# Mutating a minibinder against a bacterial globin

The target is a globin from Pseudomonadota.

Target sequence: MSRDSLRALVHAFYADVRRDAALAPVFDAAIGAHWETHLERMVEFWCTMMLDTRSFSGSVFGTHMQLKGVEPVHFERWMSLWYRHTAAGFEATDRKQLREKAEMIGRSLFLGFFSTPAKFIADDDGRVVVERC

Starting binder: LRELLEKAKTMSKEELRELGIKILKEYFDIDVSEDPVFNYGFSSKQLYRIVKKLIEKAEKKEQ

All structures and binding effects here are model predictions, and experiments might show something different.

## V37D, R49V and I50V

Do these mutations tend to improve or spoil binding? They are predicted to spoil it badly, leaving no reliable pose. In the starting binder, V37 sits against the target's F61, I105, S108 and L109, R49 hydrogen-bonds to G112 and S115, and I50 touches L111. Burying aspartate in a largely greasy patch is probably costly, though any of the three could be responsible.

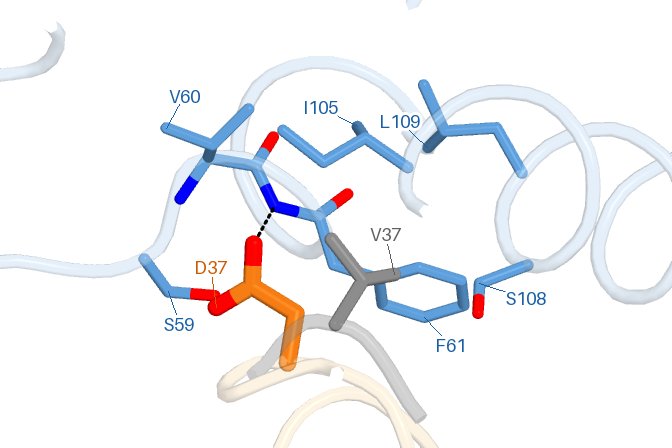
V37D near the target's F61, I105, S108 and L109, with the old side chain gray, the new one orange and target residues blue. Only one of the repeated predictions is pictured each time, with dashes for its possible hydrogen bonds; the text follows the consensus of the predictions, so the two can differ.

## F28M, V32P and F38L

Is this set affinity-enhancing, affinity-reducing or neutral? Strongly reducing, by prediction, with no dependable bound structure. The binder's F28 lay against the target's P117 and C133, and F38 against L111, while V32 only grazed S108. Losing both rings may loosen the fit, and proline may distort the loop.

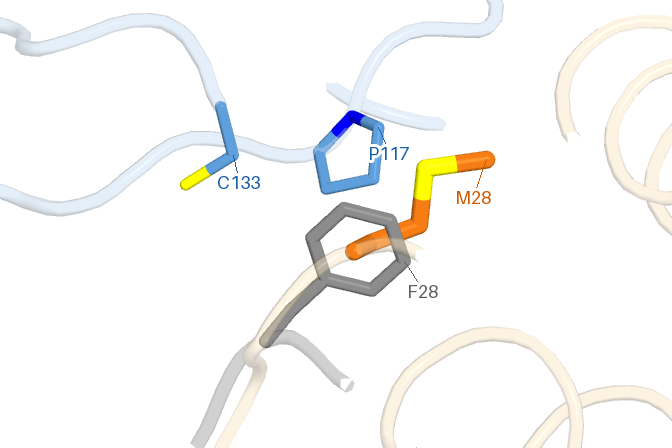
F28M beside the target's P117 and C133.

## F38A, Q46Y and K57S

Should we expect a boost? No, expect a steep decline, and an uncertain pose. Alanine removes the ring that met the target's L111, and serine shortens a side chain that reached its T116 and P117. Tyrosine adds bulk where the binder's Q46 brushed the target's F61 and M65. Their effects cannot be separated.

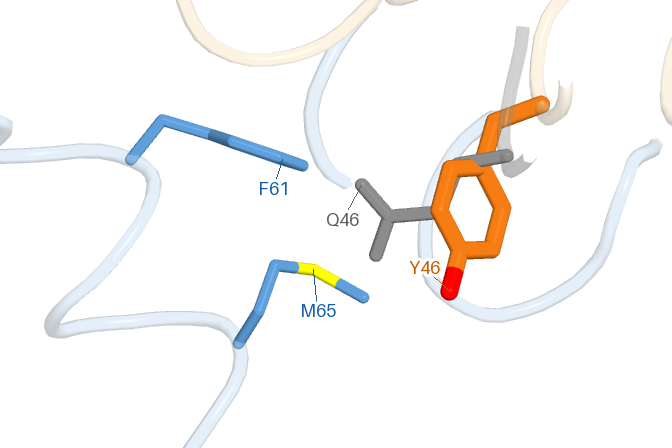
Q46Y near the target's F61 and M65, with the variant overlaid on the earlier pose.

## S43G

Weaker or stronger? Neither: predicted binding is about the same. Neither serine nor glycine at this loop position keeps a steady hold on the target. The binder's Q46 gains a hydrogen bond to the backbone of the target's G112, but the starting design remains the running best.

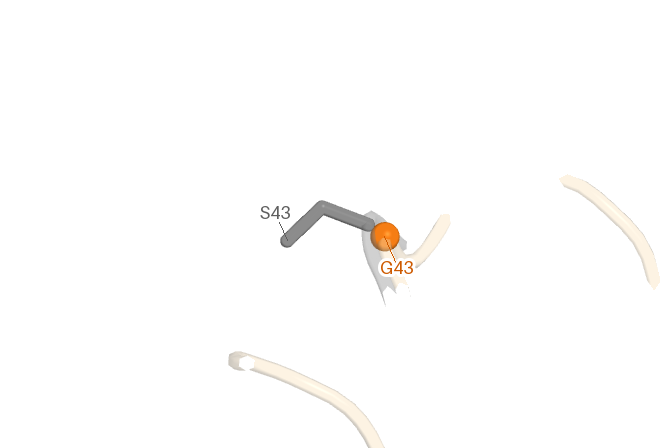
S43G, with no target residue close enough to draw.

## L24F, I50D and K57Q

Does this combination help or harm binding? It is predicted to harm it severely, and no convincing complex emerges. The binder's L24 and I50 both touched the target's L111, and K57 lay along T116 and P117. A bulkier ring and a negative charge beside that leucine are plausible culprits.

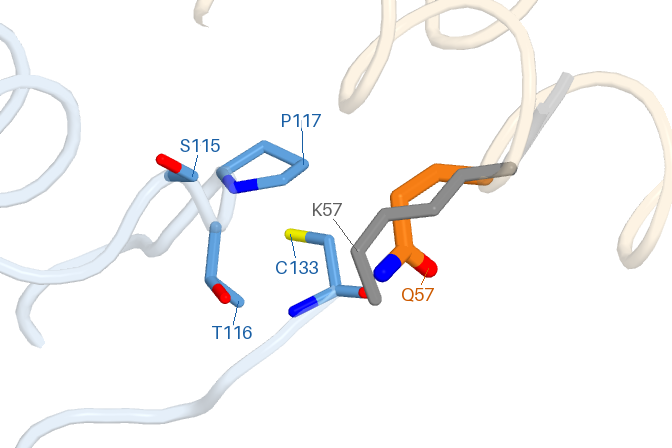
K57Q near the target's S115, T116, P117 and C133, with the variant overlaid on the earlier pose.

## F28N and K52V

How should we categorise this pair? As affinity-enhancing in the prediction, and it becomes the running best. At the end of the binder's second helix, N28 keeps phenylalanine's contact with the target's P117. It trades packing on C133 and a backbone hydrogen bond to K119 for a hydrogen bond to the C133 backbone.

A small amide may suit this edge of the site. Binder position 52 stays off the interface, but its mutation could still contribute.

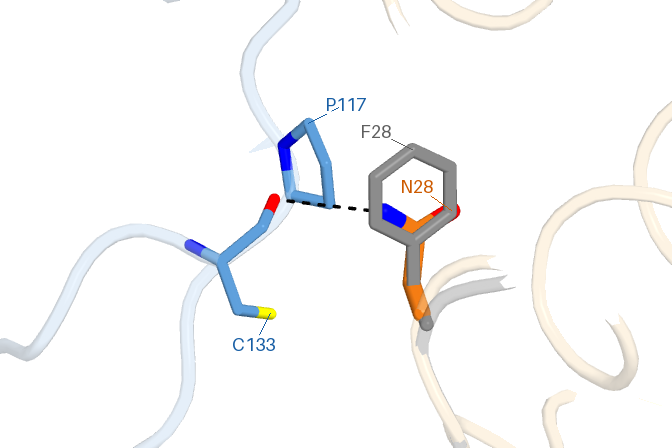
F28N beside the target's P117 and C133.

## P36Q, V37I and F42L

Is a boost likely here? No, a large drop is predicted, with no trustworthy pose. The binder's P36 rested on the target's I105, V37 nestled among V60, F61, I105, S108 and L109, and F42 met F61 and G112. Two of the swaps stay hydrophobic, so shape may matter, although losing proline could also be the cause.

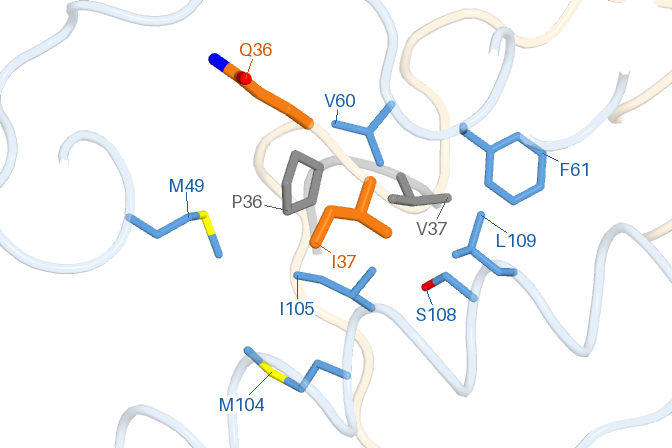
V37I and P36Q near the target's M49, V60, F61, I105 and L109.

## I30Y, D31N and F42Y

Is this binder weaker or stronger? Much weaker, according to the model, which cannot place it with confidence. The binder's I30 fitted among the target's R107, P117, K119 and C133, with D31 just brushing R107. Tyrosine enlarges position 30 and adds a hydroxyl at 42, which faced the target's F61. Either could disturb the packing.

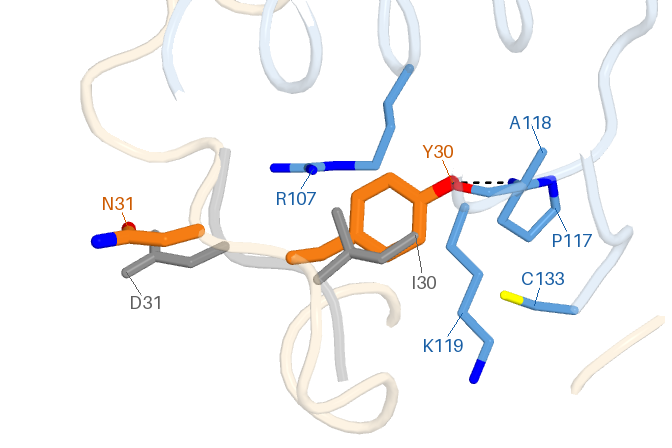
I30Y and D31N near the target's R107, P117, A118 and K119.

## I30Y

Does this mutation alone improve or spoil binding? It is predicted to spoil it badly. Tyrosine still touches the target's R107 and P117 and adds hydrogen bonds to the backbone of R107 and A118. The binder's K57 also gains a bond to the target's C133.

However, the binder's N28 loses its bond to C133, D29 its salt bridge with K119, and P36 its contact with I105. The larger ring seems to make its own bonds at its neighbours' expense.

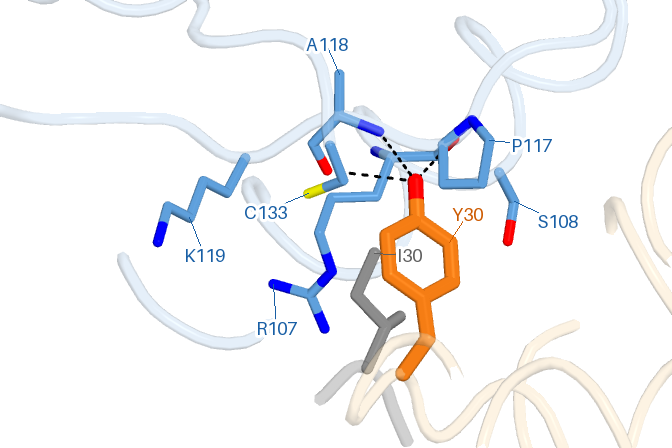
I30Y among the target's R107, P117, A118, K119 and C133.

## I50F

Enhancing, reducing or neutral? Sharply affinity-reducing in the model, with no settled pose. Isoleucine on the binder's fourth helix rested against the target's L111. Phenylalanine is also hydrophobic, so the likely problem is fitting a broad, rigid ring into that space.

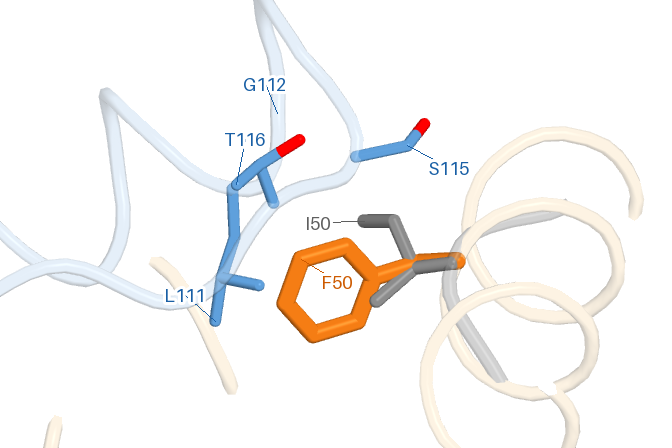
I50F near the target's L111, G112, S115 and T116, with the variant overlaid on the earlier pose.

## E34R

Should we expect tighter binding? Yes, a boost is predicted, and E34R joins the running best. Both glutamate and arginine only skim the target's M104, so direct contact doesn't explain it.

Elsewhere, the binder's L24 reaches the target's P117, I30 exchanges R107 for A118, and D31 gains a backbone hydrogen bond to R107. Reversing the charge may help this acidic binder loop settle.

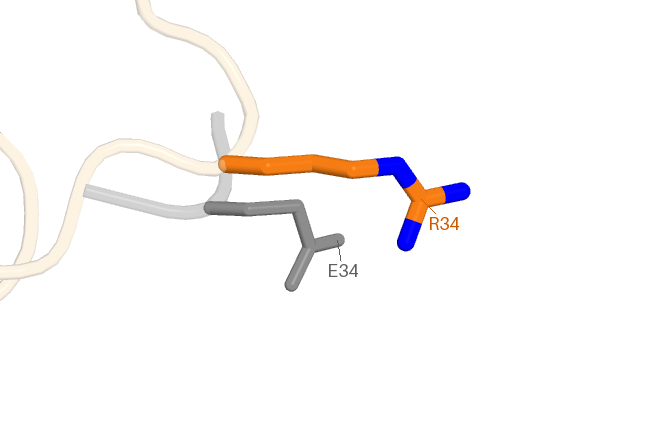
E34R, with no target residue close enough to draw.

## N28M

Weaker or stronger with methionine? Much weaker, by prediction. M28 still touches the target's P117 and C133, but swaps the hydrogen bond to C133 for a backbone bond to K119, as phenylalanine had. Despite new contacts from the binder's I30 and K57, its D29 lets go of K119 and L24 leaves P117. This suggests that asparagine's polar tip is valuable here.

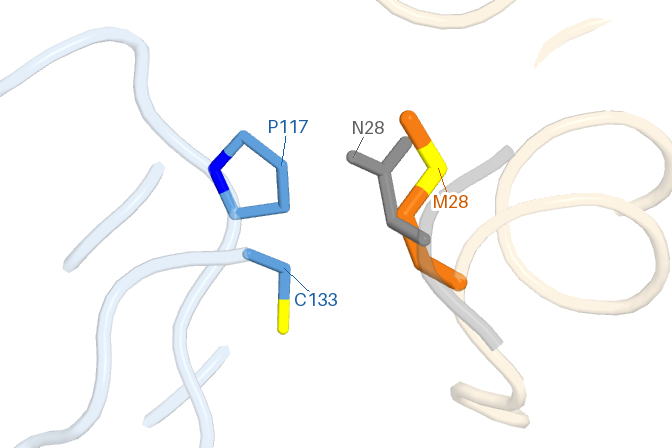
N28M beside the target's P117 and C133.

## G41S

Will this help or hurt binding? It is expected to hurt considerably. Serine, in the binder's third helix, touches the target's F61 more fully than glycine did. Yet the binder's I30 loses the target's A118, and D31 loses its bond to R107. The added contact may be too modest to repay that shift.

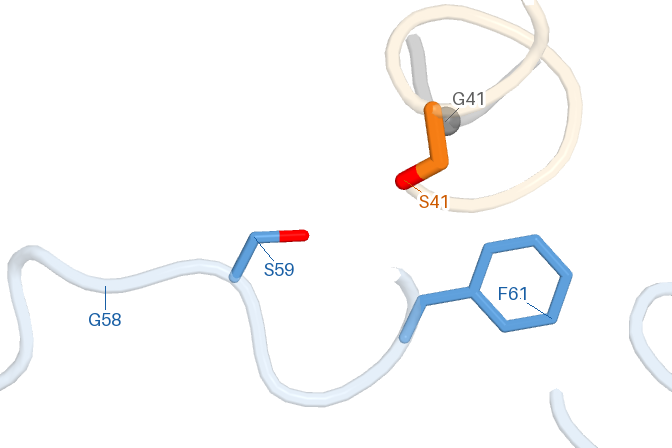
G41S near the target's G58, S59 and F61.

## R34K and L54R

Which category fits this pair? Strongly affinity-reducing, says the model, and the pose becomes uncertain. Lysine keeps the charge at binder position 34, which hardly touched the target. L54R puts a charge where leucine met the target's P117, making it the likelier cause, though it is not tested alone.

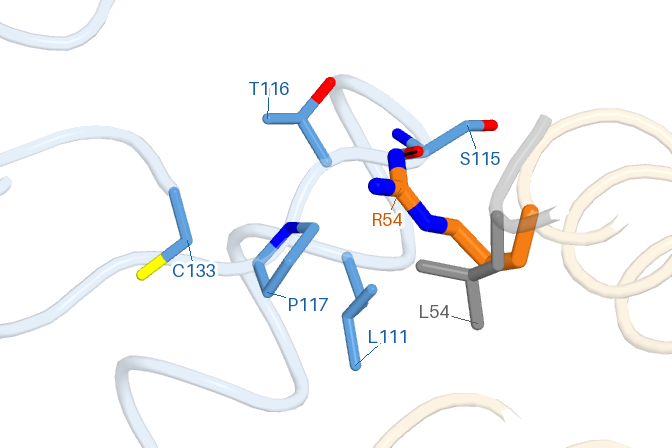
L54R near the target's L111, S115, T116, P117 and C133.

## D31Q and K61V

Can we expect a gain? No, expect a large decline. Glutamine loses the backbone hydrogen bond between the binder's D31 and the target's R107, and V61 gives up a faint contact with C133. The binder's K57 moves onto C133, but N28 detaches from it and D29 loses a backbone bond to K119. The loop's arrangement may depend on the short aspartate.

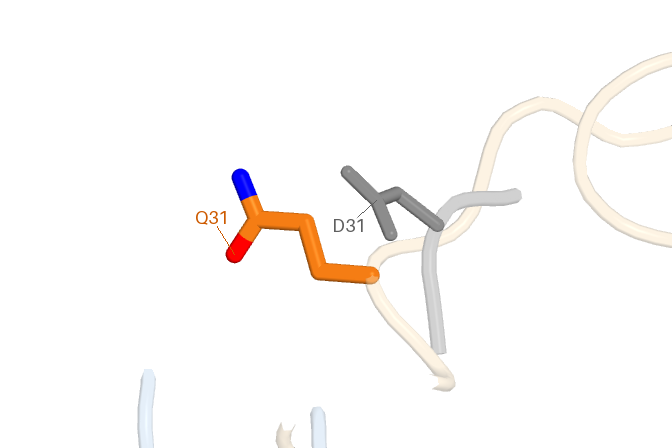
D31Q, with no target residue close enough to draw.

## D29G, G41E and Q46M

Weaker or stronger with these three? Stronger, by prediction, and all are carried forward. The binder's E41 lies along the target's S59, V60 and F61, hydrogen-bonding to S59 and to the backbone of the other two. M46 touches the target's F61, as Q46 had come to do.

In exchange, the binder's G29 gives up the salt bridge and backbone bond to the target's K119, and R49 loses its bond to G112. Glutamate may reach partners that serine could not, but this step does not isolate its effect.

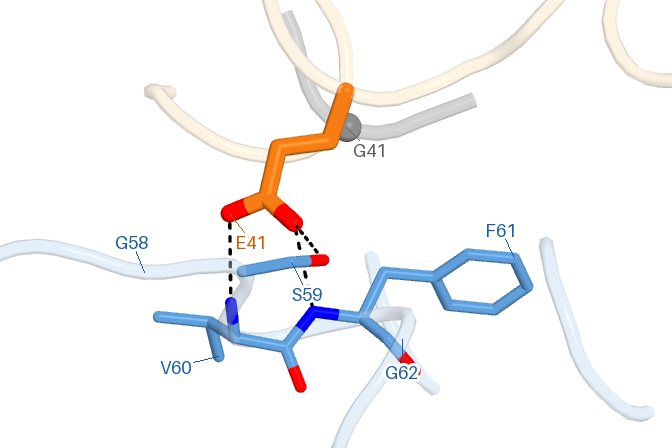
G41E beside the target's S59, V60, F61 and G62.

## What this target wants

The best design overall carries F28N, D29G, E34R, G41E, Q46M and K52V. It is predicted to bind far better than the start, with a confidently modelled interface.

Final binder: LRELLEKAKTMSKEELRELGIKILKEYNGIDVSRDPVFNYEFSSKMLYRIVVKLIEKAEKKEQ

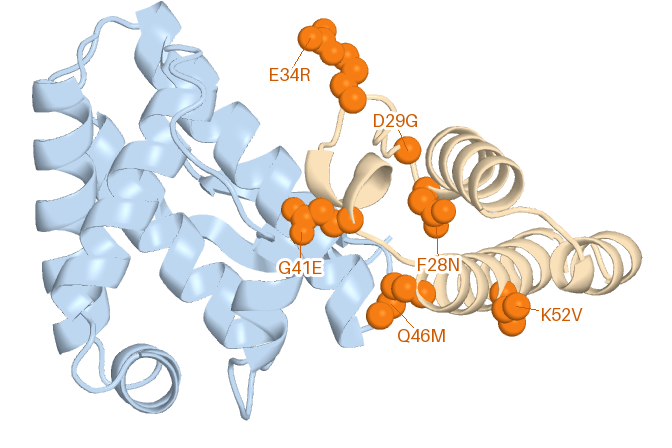
The final complex, with the target pale blue, the binder pale orange and side chains that differ from the start as orange spheres.

The predictions favor a closely fitted hydrophobic centre. The binder's V37, F42 and M46 gather around the target's F61, while P36 meets I105. Its L24, F38 and I50 cover L111, and I30, L54 and the long side chain of K57 meet P117.

Around that centre, they favor polar residues with the right reach. The binder's N28 bonds to the target's C133, D31 and D35 engage R107, D35 also bonds to S108, and E41 holds the S59 to F61 stretch. Arginine is preferred to glutamate at binder position 34, apparently indirectly.

Single mutations argue against large rings at binder positions 30 and 50, methionine at 28 and serine at 41. Combined ones suggest, less firmly, avoiding charges at 37, 50 and 54 and keeping the phenylalanines at 38 and 42.